Designing a minibinder against BlaI

The target is the regulatory protein BlaI from Planctomycetota.

Target sequence: MKLGGRQLSVMRVLWEHGEATVAEVQQFLDTDPPLAYSTVATVLSRMERKGLIAHRTKDRQYCYRPVVSKDGAGQSLVGELVDRVFGGSPAELVNHLLASDQIDKDELERIKELVIEHAKRTRRNP

Starting binder, 72 residues: SFKKRVEGYPAELDGKPYYLVLTFARDPQGHIYVEDFELRDENGIPIDPDLLPDEILDFIHENHKEVHAAAQ

This is the structural model for those sequences.
Amino acid sequence: MKLGGRQLSVMRVLWEHGEATVAEVQQFLDTDPPLAYSTVATVLSRMERKGLIAHRTKDRQYCYRPVVSKDGAGQSLVGELVDRVFGGSPAELVNHLLASDQIDKDELERIKELVIEHAKRTRRNP
Amino acid sequence: SFKKRVEGYPAELDGKPYYLVLTFARDPQGHIYVEDFELRDENGIPIDPDLLPDEILDFIHENHKEVHAAAQ
């Protein structure tokens, strides 16, 4: 699955809000300079052709919803990053994140708890 | 619903000529927008525009404003 940066931004808006009209997506994207309504409509139309989103007509407006789930898209994008940048090693991706300035002590503790929780799941038998 | 196909708009990316084919549609509120476009290189070979950087896509969208005005 390939997503342009604009298309990913739109997916994030739709996952957060569940549904949105063209005008609502335009507002929520909050670009600088603002995108024209017709530009946003074009982006959404092309995303629908790719099977990422779908629309219905509501009150004489196109209202779009995500077809691809956030978890499904996240797994695909992370997998590509691991394969293309980190040599197929998820551990190298994690090491890169931990070495960055993006993680403070509170976030590190949350990550530690997640690792411990997931380690418990991998030891379980059915 | 209304659809109109317009072919052969010249465009440039990094100083190279490219061709646009635009398909216009009208939404339920009457707004005209480009429902889809096709991008081809100077030899007519299709390029997937969704793989281009956003800045280049925005440039393409902005550089067909004459067609937007005419479609109104």

All structures and binding effects described here come from computation, not measurement.

Trial 1 makes R26→E/E35→R, and predicted affinity rises. Both positions lie in binder strands. Position 26 only grazes target Y62 before and after, while position 35 keeps its backbone hydrogen bond to target S45. The new arginine sits near the like charge of target R49, so these contacts do not explain the gain. Both substitutions carry forward into the current lead.

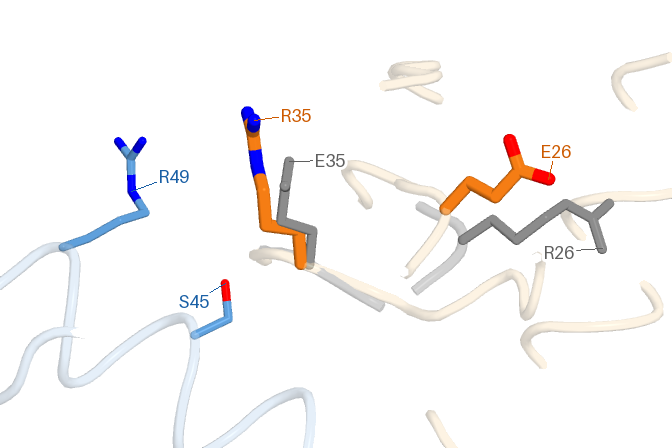
E35→R and R26→E with target S45 and R49, showing old side chains in gray, new ones in orange and target residues in blue. Here and below, any dashes link polar atoms that lie close in one sampled model; a bond that most other predictions lack is treated as absent in the text.

Trial 2, L51→Y/H61→F in the binder's helix, is predicted to bind worse. Y51 rests against target K2 as the leucine did. H61 touched target A36 and hydrogen-bonded to S38, whereas F61, with no polar group, lies against T39 and T42. Binder F37 also loses its backbone bond to target R46. The lost hydrogen bonds may outweigh the new packing.

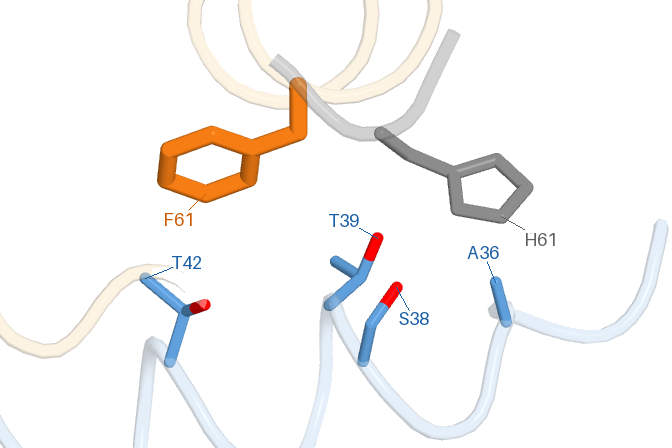
H61→F with target A36, S38, T39 and T42.

In trial 3, P49→V underperforms in silico. Proline and valine at this helix position both merely brush target R46. Further along, binder L57 loses its packing against target T39 and V43, though D58 gains a salt bridge to R6. The proline may help set how the helix lies.

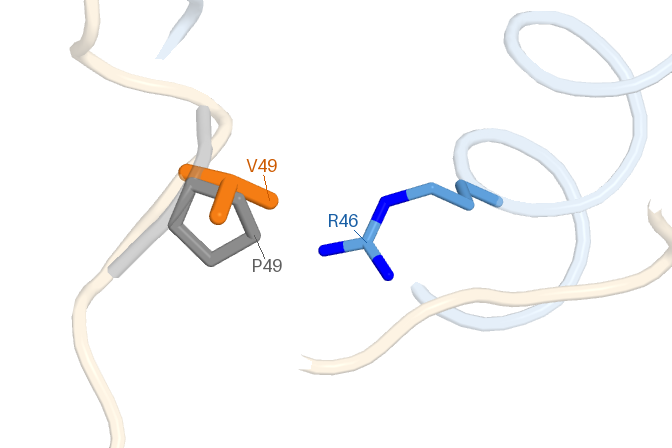
P49→V with target R46.

Trial 4 introduces Y33→F/H68→Y and is predicted to improve binding. In its strand, Y33 packed against target A41; F33 keeps that contact and adds target Y62, perhaps fitting more easily without the hydroxyl. Helix position 68 has no consistent target contact with either residue. Neither substitution can be credited alone, and both join the current lead.

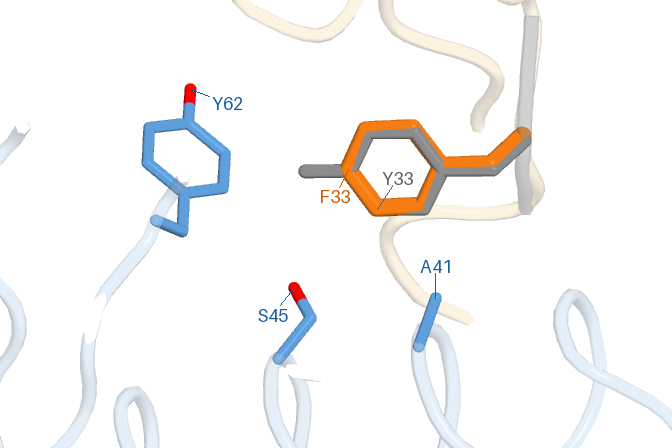
Y33→F with target A41, S45 and Y62.

With F33→S/D36→N in trial 5, predicted affinity falls sharply, and no reliable binding pose emerges. Serine cannot supply the ring that lay against target A41 and Y62. Asparagine, in the same strand, lacks the charge with which D36 paired with target R46 and R49. Either loss could be responsible.

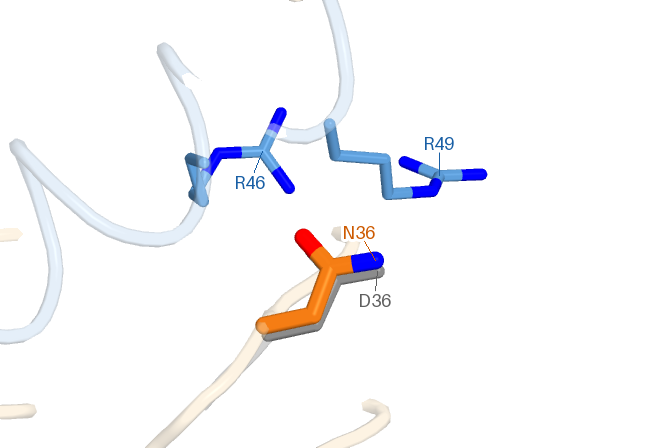
D36→N overlaid on the earlier design's pose, with target R46 and R49.

Trial 6, F33→Q/D54→L, is predicted to bind far worse, and the binder cannot be placed with confidence. A flexible polar side chain replaces the ring beside target A41 and Y62, while leucine removes the helix's salt bridge from D54 to target R6. The pair probably sacrifices both nonpolar packing and charge attraction.

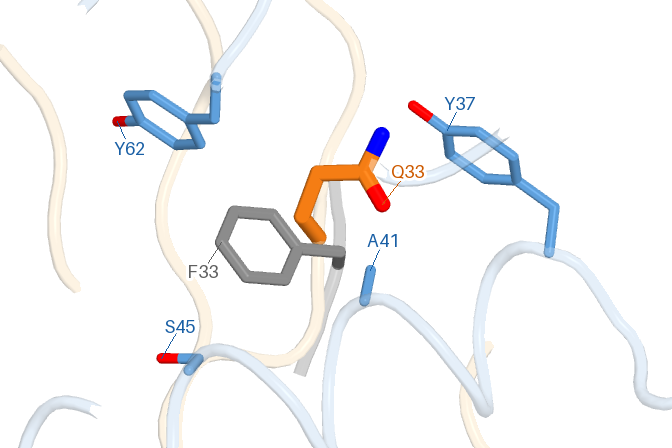
F33→Q overlaid on the earlier design's pose, with target Y37, A41, S45 and Y62.

In trial 7, D27→S/D54→A is predicted to be very harmful, leaving the binding mode uncertain. Strand residue D27 only skimmed target Y37 and Y62, and D54 paired with target R6. Removing these acids may weaken attraction to a positively charged surface, though their separate effects are unknown.

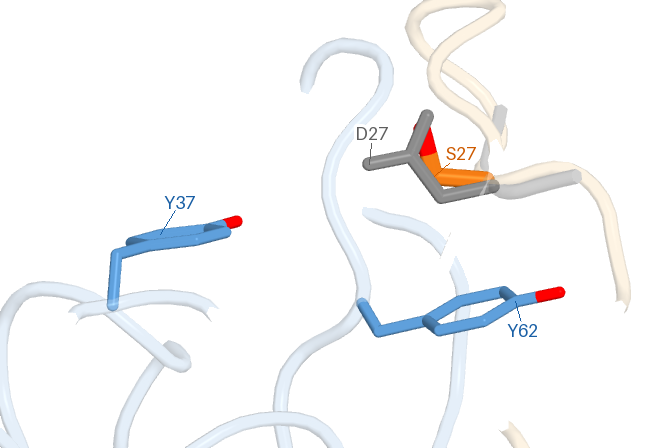
D27→S with target Y37 and Y62.

Trial 8 makes F37→Q alone, and predicted affinity drops steeply. The complex no longer has a dependable pose. Strand residue F37 packed against target T42 and R46, and its backbone hydrogen-bonded to R46. Glutamine could still offer that backbone bond, so the ring is probably what matters, whether by covering the target helix or by supporting the binder's fold.

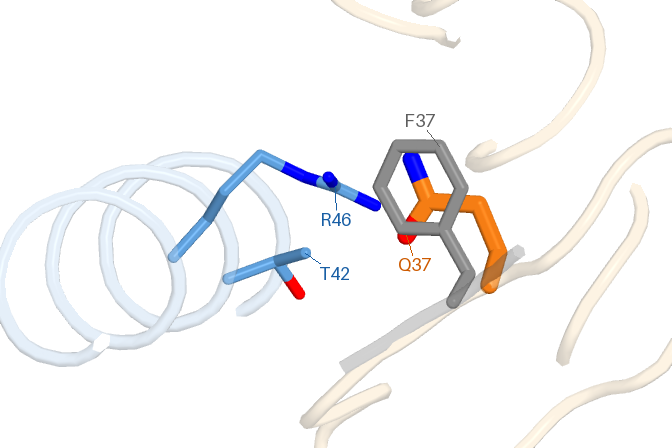
F37→Q with target T42 and R46.

Trial 9, V34→I/R35→E, is predicted to impair binding. Isoleucine keeps valine's packing and backbone bond with target T42. Glutamate keeps the backbone bond to target S45 and adds a salt bridge to R49. Elsewhere, binder P28 leaves target T57, and binder L57 leaves target T39 and V43. An attractive new charge pair may not compensate for shifted packing.

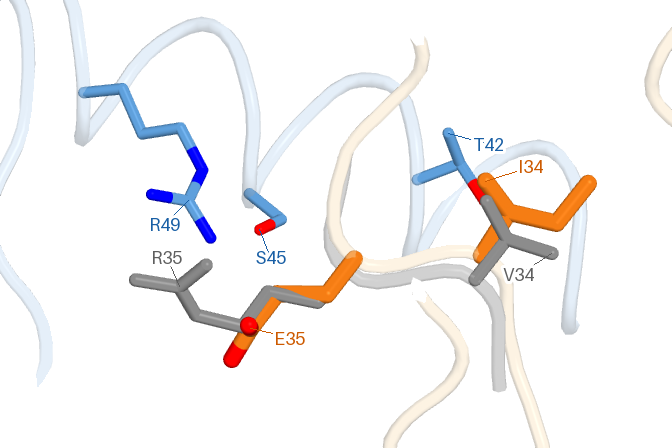
R35→E and V34→I with target T42, S45 and R49.

In trial 10, R35→H/L51→F is predicted to bind worse. H35 adds a side-chain hydrogen bond to target S45 alongside the backbone one. L51 brushed target K2, L3 and G4, and F51 brushes only G4. Neighboring binder D50 loses its salt bridge to target R46, which may cost more than the new bond provides.

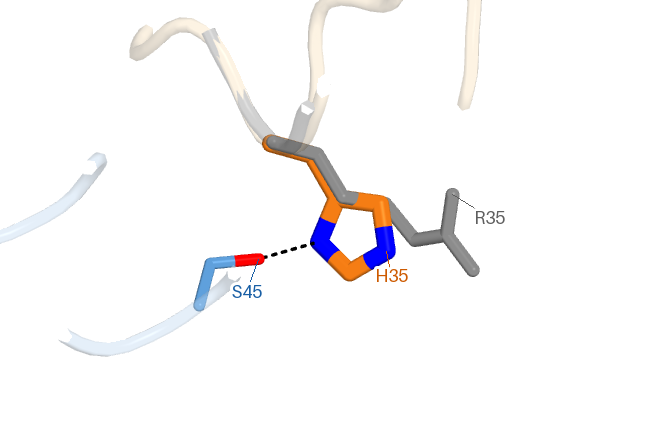
R35→H with target S45.

Trial 11 is the single substitution D50→S, which underperforms badly in silico and yields no trustworthy pose. From the binder's helix, D50 formed salt bridges with target R46 and K50 and hydrogen-bonded to Q7. Serine is shorter and neutral, so the result suggests that negative charge here anchors the complex.

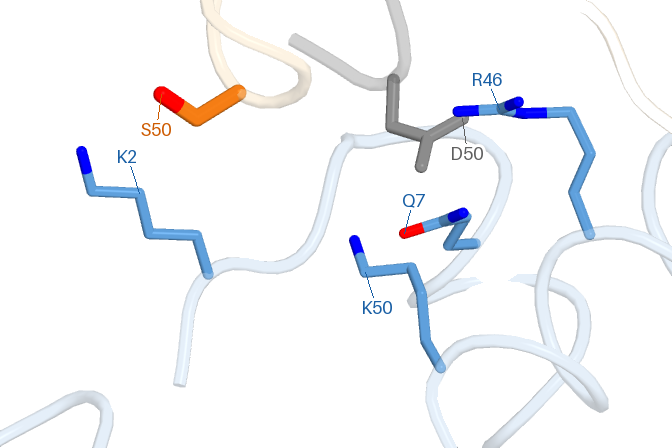
D50→S overlaid on the earlier design's pose, with target K2, Q7, R46 and K50.

Predicted affinity falls greatly in trial 12, F33→P/L51→F, and the binder's placement is unresolved. Proline removes the ring that met target A41 and Y62 and, lacking a backbone NH, may distort the strand. L51 had only glancing contact with the target's N terminus, making position 33 the likelier cause, though this is not isolated.

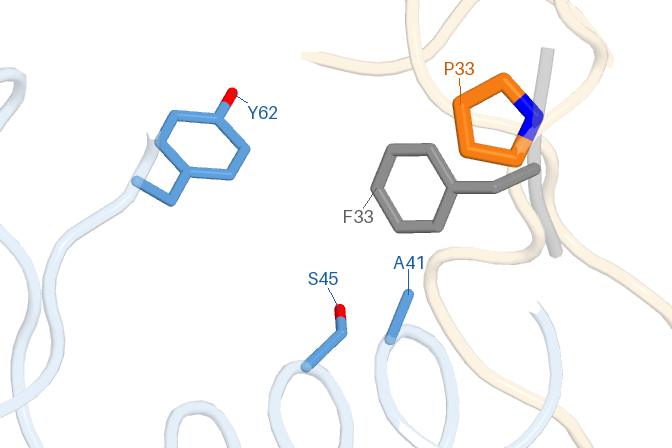
F33→P overlaid on the earlier design's pose, with target A41, S45 and Y62.

Trial 13 makes P28→E/L51→M and is predicted to bind much worse. Loop residue P28 nestled against target T57, R60 and Y62. Glutamate touches Q61 and Y62 instead, and binder Q29 also loses R60. M51 keeps leucine's faint contacts, so the loss of a compact, rigid loop residue is the more plausible explanation.

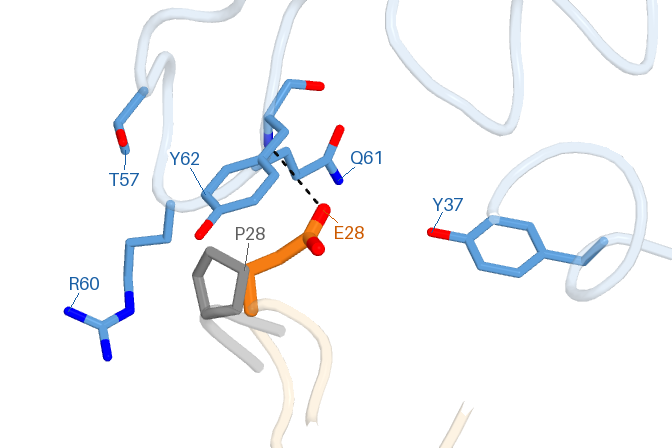
P28→E with target Y37, T57, R60, Q61 and Y62.

In trial 14, E26→P/Q29→D is predicted to be harmful. Loop residue Q29 packed against target R60, and aspartate forms a salt bridge with it. Position 26 still only grazes target Y62. The contacts do not account for the decline, although proline may strain the binder's strand.

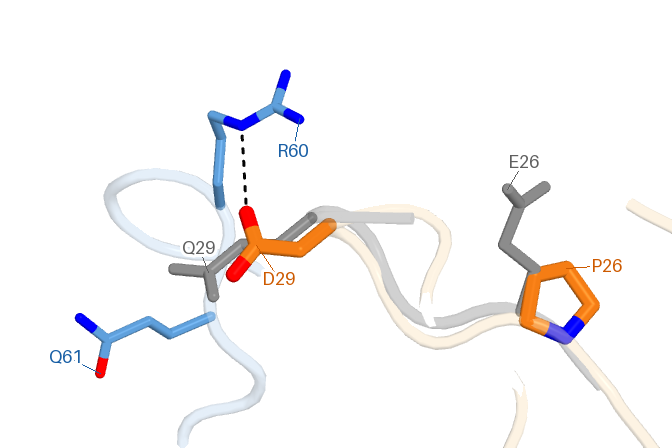
Q29→D and E26→P with target R60 and Q61.

Trial 15, L51→K/L57→I in the helix, is predicted to impair binding severely. K51 gives up leucine's light touch on the target's N terminus, and I57 keeps target V43 but loses T39. The salt bridges from binder D50 to target R46 and from binder D54 to target R6 also disappear. Added positive charge near a basic surface and a β-branched residue in the helix could both contribute.

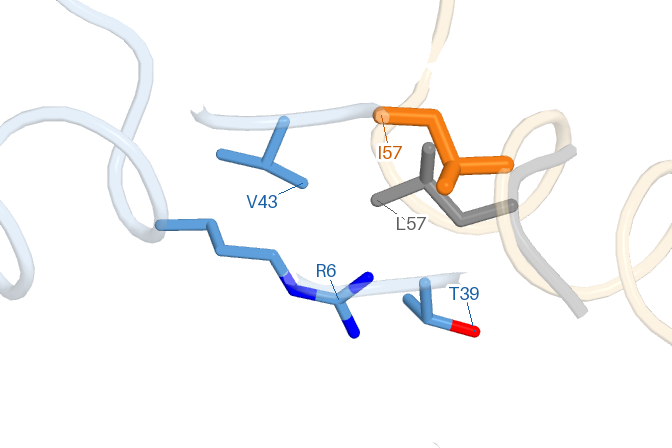
L57→I with target R6, T39 and V43.

With D36→E/L51→F in trial 16, predicted affinity falls a long way. The longer E36 still pairs with target R46 but only packs against R49, losing that salt bridge. F51 skims target G4 and K50, and binder D50 loses its bridges to R46 and K50. Charge is preserved, so the placement of the acids seems to matter.

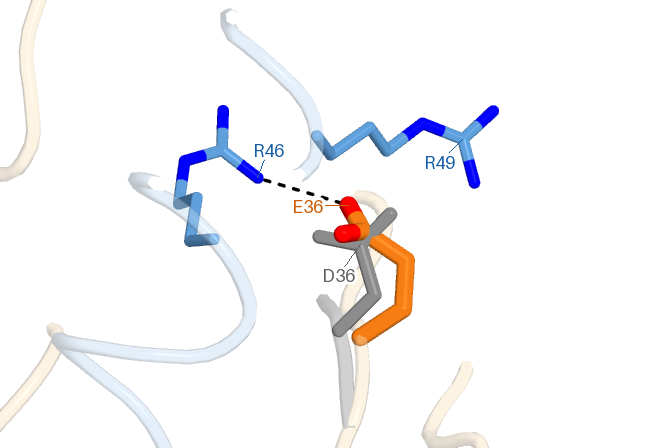
D36→E with target R46 and R49.

Trial 17, P28→T/D36→E, is predicted to bind far worse, with no convincing pose. Threonine replaces the loop proline that fitted against target T57, R60 and Y62, while glutamate lengthens the acid that bridged target R46 and R49. The result echoes earlier trials at both positions without separating them.

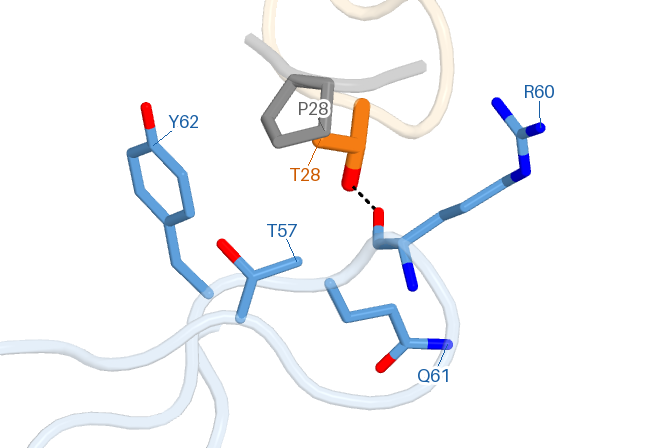
P28→T with target T57, R60, Q61 and Y62.

In trial 18, P53→D outperforms the current lead in silico. P53, in the helix, had no lasting target contact. Aspartate forms salt bridges with target R46 and K50 and a hydrogen bond to Q7. Binder D27 and H31 also engage target Y37, while D54 loses its bridge to R6. Extra negative charge beside D50 probably explains the gain, and the substitution is kept.

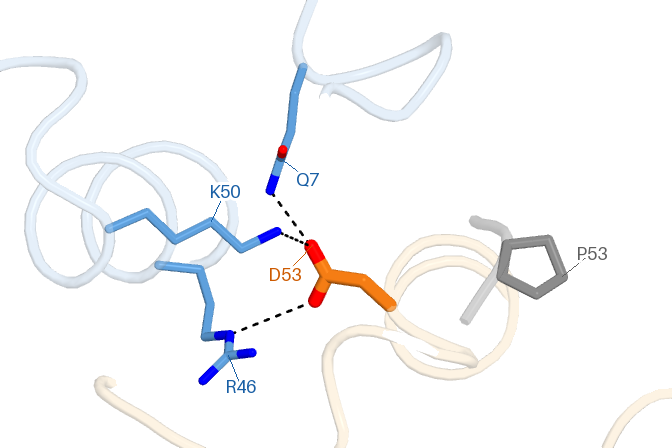
P53→D with target Q7, R46 and K50, showing the old binder overlaid on the new pose.

The best design overall carries R26→E/Y33→F/E35→R/P53→D/H68→Y. It is predicted to bind far better than the starting binder, and its interface is modeled with confidence.

Final binder: SFKKRVEGYPAELDGKPYYLVLTFAEDPQGHIFVRDFELRDENGIPIDPDLLDDEILDFIHENHKEVYAAAQ

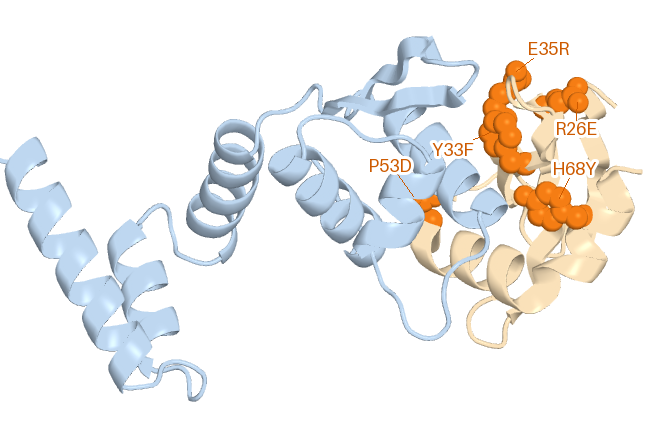
The final complex, with the target in pale blue, the binder in pale orange and side chains that differ from the start as orange spheres.

The predictions favor a binder that places aspartates around the target's basic helical surface. Binder D50 and D53 pair with target R46 and K50, D36 with R46 and R49, and D58 with R6. The support is clearest for D50 and D53, where single substitutions isolate the effect.

They also favor a strand lying along the target helix, with backbone bonds from binder positions 34 and 35 to target T42 and S45. Aromatic rings suit position 37, against target T42 and R46, and position 33, against target S38 and A41. Binder L57 adds nonpolar packing on target T42 and V43. At the loop, a compact P28 suits target R60 and Y62, with binder D27 and H31 hydrogen-bonding to target Y37.

The predictions argue against neutralizing D50 or replacing F37 with a polar residue, and more mildly against exchanging P49 for valine. From paired substitutions, they also suggest avoiding a nonaromatic residue at 33, a longer or neutral one at 36, proline in the strands, and replacement of P28, L51 or D54. An added salt bridge or hydrogen bond tends not to improve predicted binding when established packing or charge pairs are lost with it.